# Shaping a minibinder against a SnoaL-like protein

The target is a SnoaL-like domain-containing protein from Ktedonobacterales, and the binder is a helical miniprotein of 82 residues.

Target sequence: MVSQKVIRAAIEAYFSANNALDVEGFVNAFAPDASMYNVAEISPITGHEAIRQVARQMLLPCEETAVTMDKIFITGNGAAIFYSGHLTAKNGRTAQVEGIDVFEVNDEGKIQSIRLYFGPNPAVAALYEEAAK

Starting binder: GLEDLAEELRKLARRVDDAFKGGITAESFRKAYRIFEEFKAVYKEFVGRVRPEDKALYEEIKELFLNLQALMSVKANFVDLN

The site on the target includes strand residues Met36, Tyr37 and Leu116, a loop from Asn38 to Ile45, and a helix from Glu49 to Met58. Phe118 and a later helix bearing Val124, Ala125 and Tyr128 complete it. The starting binder lays its third helix across this surface, while its second helix touches the target's Ile42.

None of these binders has been made or assayed, so all structures and binding effects are predictions. Every mutation is in the binder, and each variant is compared with the working design, the best so far.

## 1. Met72 to Trp

Met72, in the binder's third helix, makes no consistent contact with the target. With Trp here, predicted affinity is much lower, and the starting sequence remains the working design.

The variant has no reliably modelled binding position. The bulky indole may disturb the helix or its approach to the target, but the contacts offer no explanation.

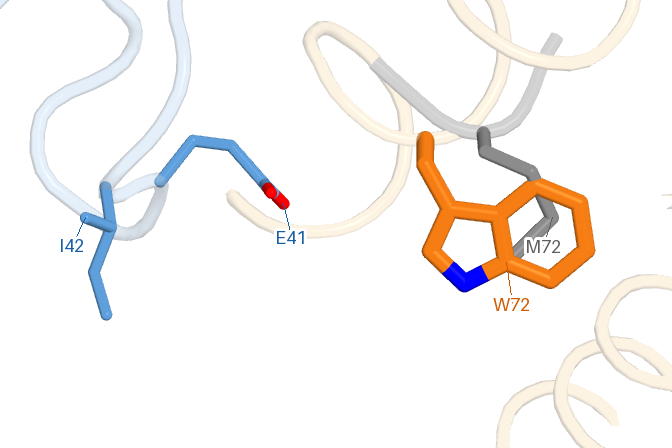
Met72 to Trp near the target's Glu41 and Ile42, with the old side chain in gray, the new one in orange and target residues in blue. In every panel, a dashed line is a polar contact in that particular model; the text counts only contacts that most of the models share.

## 2. Gln69 to Arg and Ala76 to Leu

Both positions lie in the third helix, where Gln69 rests on the target's Ile45 and Ala76 grazes its Ala40 and Ile42. The variant scores below the working design and is dropped.

Its placement on the target is uncertain. Both replacements are larger and could crowd the target's loop, though their effects cannot be separated.

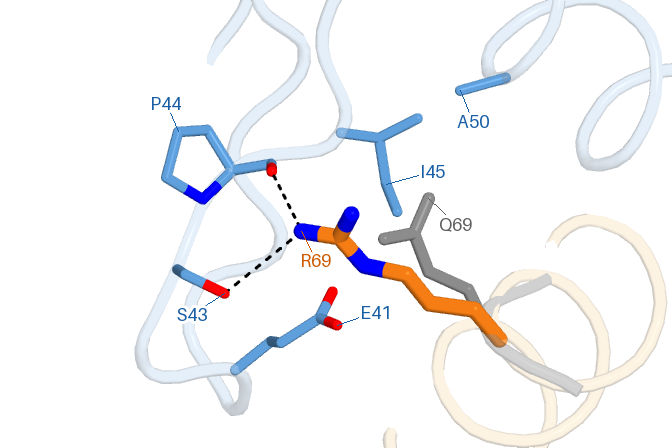
Gln69 to Arg, with the target's Glu41, Ser43, Pro44, Ile45 and Ala50.

## 3. Asn77 to Gln

Near the end of the third helix, Asn77 hydrogen-bonds to the target's Asn38 and lies against both that residue and Phe118. Gln leaves predicted affinity about the same, so Asn stays.

The longer amide keeps the Phe118 contact but loses those with Asn38, suggesting that this particular hydrogen bond contributes little.

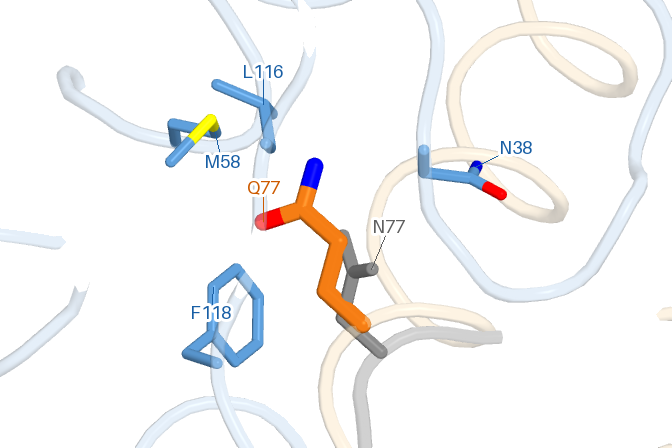
Asn77 to Gln, with the target's Asn38, Met58, Leu116 and Phe118.

## 4. Leu66 to Phe and Asp80 to Ile

Leu66, in the third helix, sits on the target's Ala50, and Asp80, in the binder's tail, just brushes the target's Pro120. This pair is inferior by the score and is not kept.

Phe66 touches Glu49 as well as Ala50, and Ile80 reaches the target's Ala40, while binder Asn77 loses its hydrogen bond to Asn38. That bond looked dispensable in variant 3, so the contacts do not readily explain the decline.

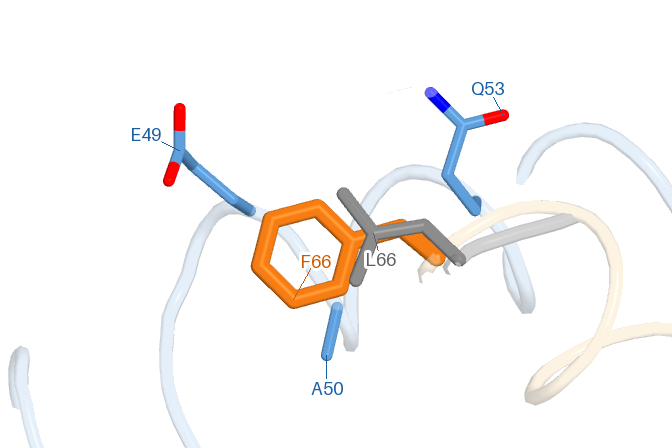
Leu66 to Phe, with the target's Glu49, Ala50 and Gln53.

## 5. Leu66 to Tyr and Val79 to Trp

Leu66, over the target's Ala50, now changes along with Val79, a tail residue in marginal contact with the target's Pro120. The combination is expected to reduce affinity sharply, and both mutations are discarded.

No dependable bound arrangement emerges. An aromatic ring at position 66 may fit poorly against the target's helix, but each ring tried came with a second mutation that could be responsible.

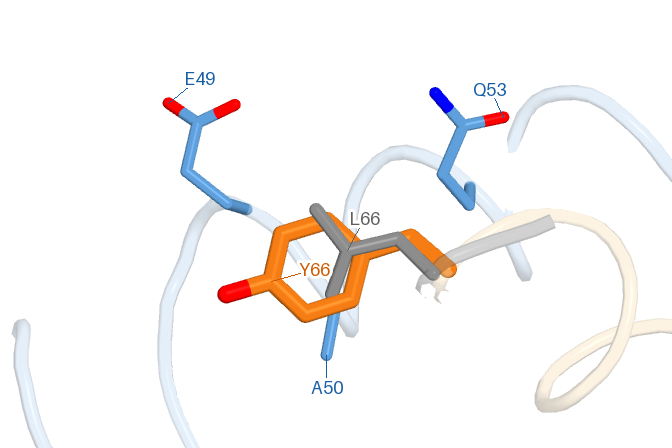
Leu66 to Tyr, with the target's Glu49, Ala50 and Gln53.

## 6. Ala70 to Thr

Ala70, midway along the third helix, nestles against the target's Gln53, Val54 and Gln57. The Thr variant scores far below the working design, which keeps Ala.

The complex can no longer be modelled with confidence. The two helices probably meet too closely here for anything much larger than a methyl group, and Thr is also a poorer helix former.

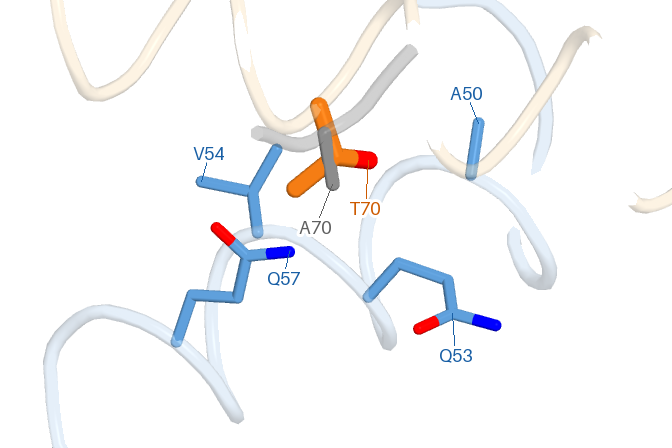
Ala70 to Thr, with the target's Ala50, Gln53, Val54 and Gln57.

## 7. Gly23 to Asn and Asn67 to Leu

Gly23, in the loop after the binder's first helix, lightly touches the target's Glu129. Asn67, in the third helix, makes a hydrogen bond involving the backbone with the target's Gln57. Predicted affinity is far lower with this pair, and neither mutation is retained.

The binder finds no convincing position. Its loop may need glycine's flexibility, or Leu may be a poor neighbour for the polar Gln57.

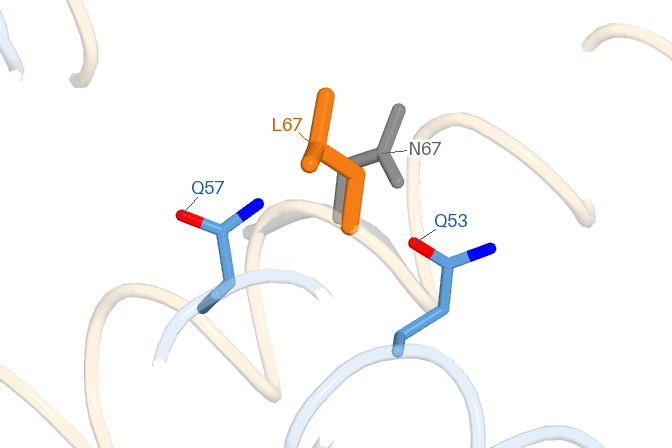
Asn67 to Leu, with the target's Gln53 and Gln57.

## 8. Asn67 to Leu and Met72 to Ala

The same replacement of Asn67, beside the target's Gln57, is combined with a change at Met72, which has no regular target partner. The result is greatly inferior by the score, leaving the working design unchanged.

Again the binding mode is unresolved. Leu67 is common to this variant and the previous one, which makes it a suspect. However, position 72 has now fared badly with both a larger and a smaller residue, so Met may also be supporting the binder's own fold.

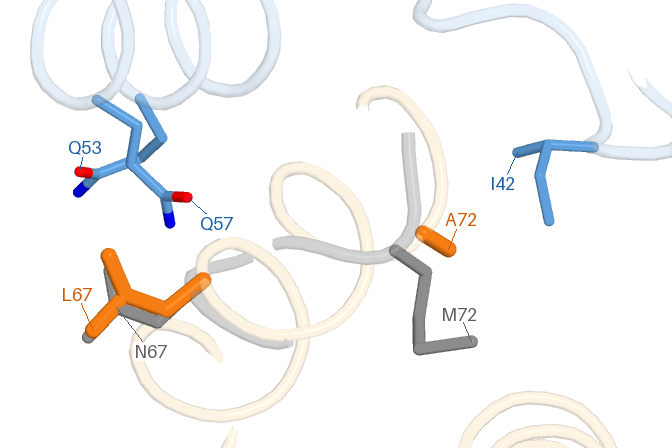
Asn67 to Leu and Met72 to Ala, laid onto the earlier design's pose, with the target's Ile42, Gln53 and Gln57.

## 9. Tyr33 to Val and Ala70 to Asn

Tyr33, in the second helix, leans on the target's Ile42, while Ala70 faces the target's Gln53, Val54 and Gln57. A large drop in affinity is predicted, and the variant is set aside.

There is no trustworthy model of the complex. Crowding by Asn70 would agree with the Thr result, although shortening residue 33 could also cost contact with Ile42.

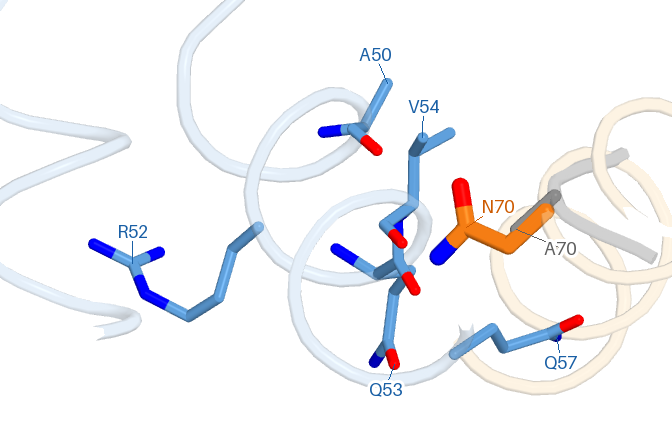
Ala70 to Asn, laid onto the earlier design's pose, with the target's Ala50, Arg52, Gln53, Val54 and Gln57.

## 10. Tyr33 to Phe and Phe78 to Leu

Tyr33 touches the target's Ile42, and Phe78, at the end of the third helix, lies against the target's Val124, Ala125 and Tyr128. This variant scores above the working design and replaces it, carrying both mutations forward.

Phe33 and Leu78 keep the same partners, while binder Asn67 and Ala70 lose their contacts with Gln57. Removing a hydroxyl may suit the nonpolar Ile42, and the smaller Leu may settle more easily against the target's helix. This variant alone cannot apportion the gain.

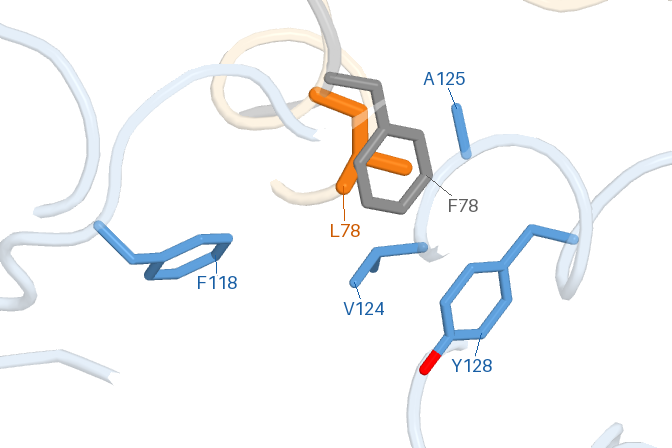
Phe78 to Leu, with the target's Phe118, Val124, Ala125 and Tyr128.

## 11. Ile24 to Val and Leu71 to Gln

In the working design, the loop residue Ile24 contacts the target's Tyr128 and Glu129, and Leu71 in the third helix only skims the target's Gln57. Predicted affinity is much higher with both mutations, and this becomes the working design.

Val24 lies against Ala125 and Tyr128, and Gln71 rests on Gln57. Binder Leu66 gains contact with Gln53 and binder Lys75 with Tyr128, although binder Glu59 comes close to the target's like-charged Glu49. A shorter loop residue and a polar partner for Gln57 may together let the binder seat more closely, but neither is tested alone.

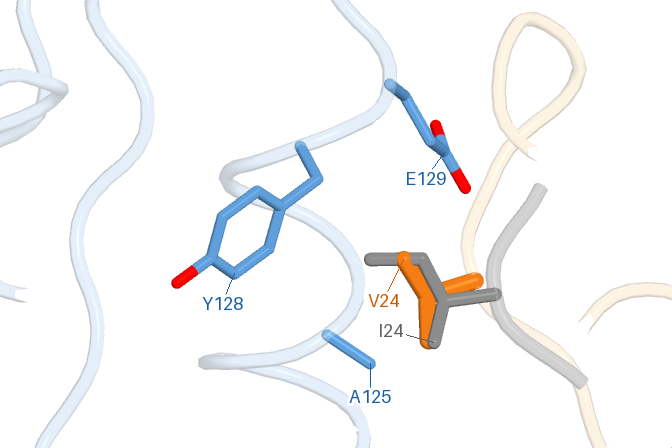
Ile24 to Val, with the target's Ala125, Tyr128 and Glu129.

## 12. Leu78 to Phe

Leu78 now touches the target's Phe118, Val124, Ala125 and Tyr128, and its backbone hydrogen-bonds to that of the target's Asn121. Restoring Phe is expected to reduce affinity, so Leu stays.

The ring keeps Val124, Ala125 and Tyr128 but loses Phe118 and the backbone bond. Binder Glu63 gains a hydrogen bond to Gln53, yet Val24 and Leu66 both lose packing. This isolates a preference for Leu in the present design, probably because Phe props the binder away from the surface.

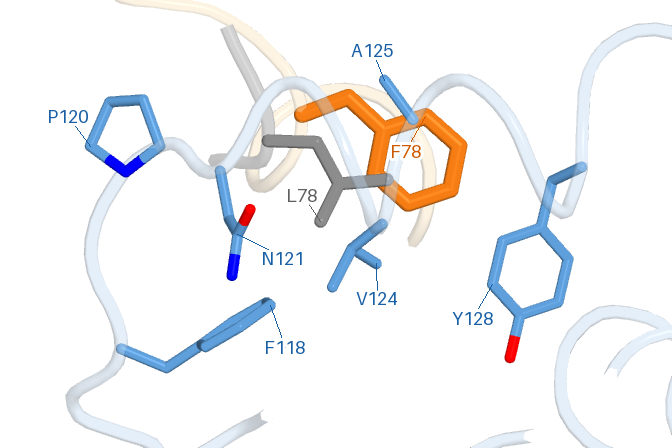
Leu78 to Phe, with the target's Phe118, Pro120, Asn121, Val124, Ala125 and Tyr128.

## 13. Lys21 to Arg

Lys21, in the first helix, touches Ala132 near the target's C terminus. The Arg variant scores about level with the working design and is not adopted.

Arg contacts the target's Glu130 instead. At this peripheral position, one long, positively charged side chain seems to serve as well as the other.

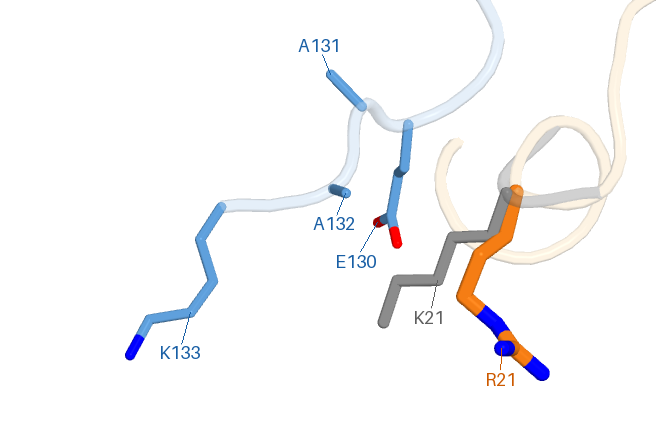
Lys21 to Arg, with the target's Glu130, Ala131, Ala132 and Lys133.

## 14. Val24 to Ser and Glu63 to Gln

Val24 rests on the target's Ala125 and Tyr128, while Glu63 in the third helix makes slight contact with the target's Gln53. The variant is far inferior by the score, so Val and Glu remain.

Ser24 merely brushes Glu129, and Gln63 has no lasting partner. Binder Gln71 loses Gln57 and Val74 loses Met58. New hydrogen bonds between binder Asn67 and Gln57, and the separation of the like charges, do not compensate. Lost nonpolar packing is a plausible cause, though Gln63 may contribute.

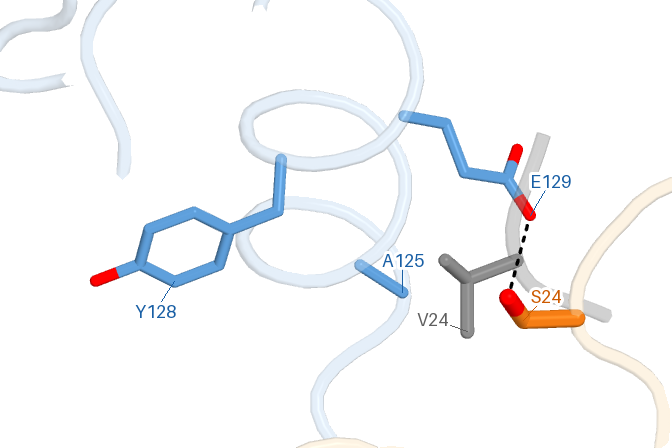
Val24 to Ser, with the target's Ala125, Tyr128 and Glu129.

## 15. Ser73 to Phe

Ser73, in the third helix, touches the target's Ile45 and forms a backbone hydrogen bond with the target's Asn38. Phe is expected to enhance affinity and enters the working design.

The hydrogen bond survives, and the new residue lies among the target's Met36, Tyr37, Asn38, Ile42, Ile45, Val54 and Leu116. Binder Ala76 also gains contact with Ile42. The ring appears to fill a largely hydrophobic pocket that Ser left empty.

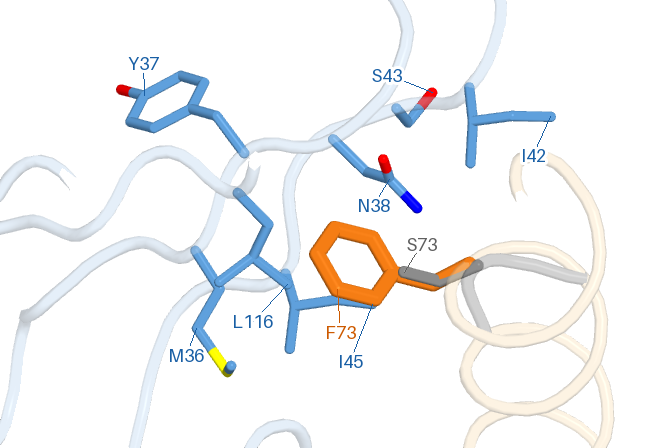
Ser73 to Phe, with the target's Met36, Tyr37, Asn38, Ile42, Ser43, Ile45 and Leu116.

## 16. Phe73 to Thr

Phe73 occupies the pocket lined by the target's Met36, Ile45, Val54 and Leu116. With Thr, predicted affinity is lower, and Phe is retained.

Thr keeps only the Ile45 contact and the backbone bond to Asn38, much as Ser did, and binder Ala76 loses Ile42. Since all three residues make that bond, the advantage of Phe most likely comes from filling the pocket.

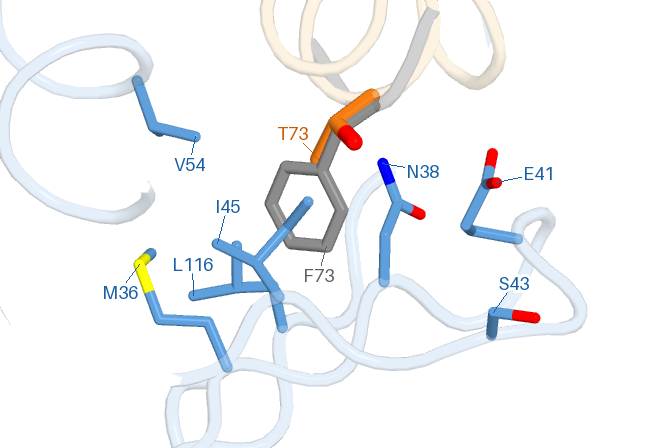
Phe73 to Thr, with the target's Met36, Asn38, Ile45, Val54 and Leu116.

## What this target wants from a binder

The best design overall is variant 15, which carries Val24, Phe33, Gln71, Phe73 and Leu78. It scores far above the starting binder, and its interface is predicted with confidence.

Final binder: GLEDLAEELRKLARRVDDAFKGGVTAESFRKAFRIFEEFKAVYKEFVGRVRPEDKALYEEIKELFLNLQAQMFVKANLVDLN

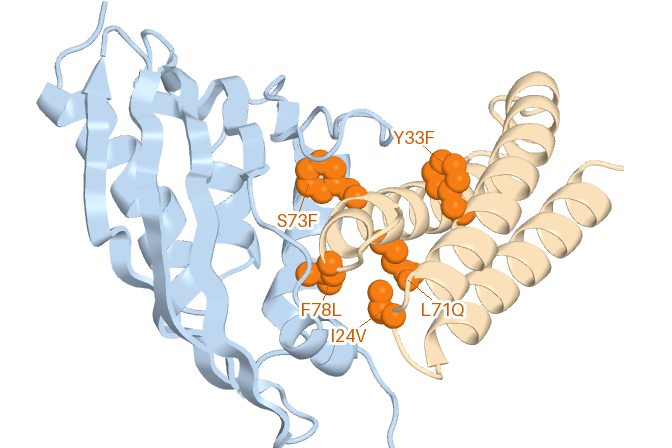
The final complex, with the target in pale blue, the binder in pale orange and side chains that differ from the start as orange spheres.

The predictions favor a binder whose third helix carries the interface, with side chains sized to each part of the site. The clearest preferences are Phe73 in the pocket around the target's Met36 and Leu116, a small Ala70 against its Gln53 and Val54, and Leu rather than Phe at position 78 beside its Val124, Ala125 and Tyr128.

Paired mutations give less direct support to a compact, nonpolar Val24 near the target's Tyr128, a polar Gln71 beside its Gln57, Phe33 on its Ile42 and Leu66 over its Ala50. Binder Phe29 on Ile42, Val74 on Met58 and the salt bridge from Lys62 to Glu49 are also present, but were never mutated.

The models argue against enlarging position 70, putting a small polar residue at 73 or placing Trp at 72. More tentatively, they disfavor aromatics at 66, Leu at 67, Ser at 24 and added bulk at 69 and 76. Conservative swaps at 21 and 77 make little difference, and well-fitted packing appears to count for more here than extra hydrogen bonds.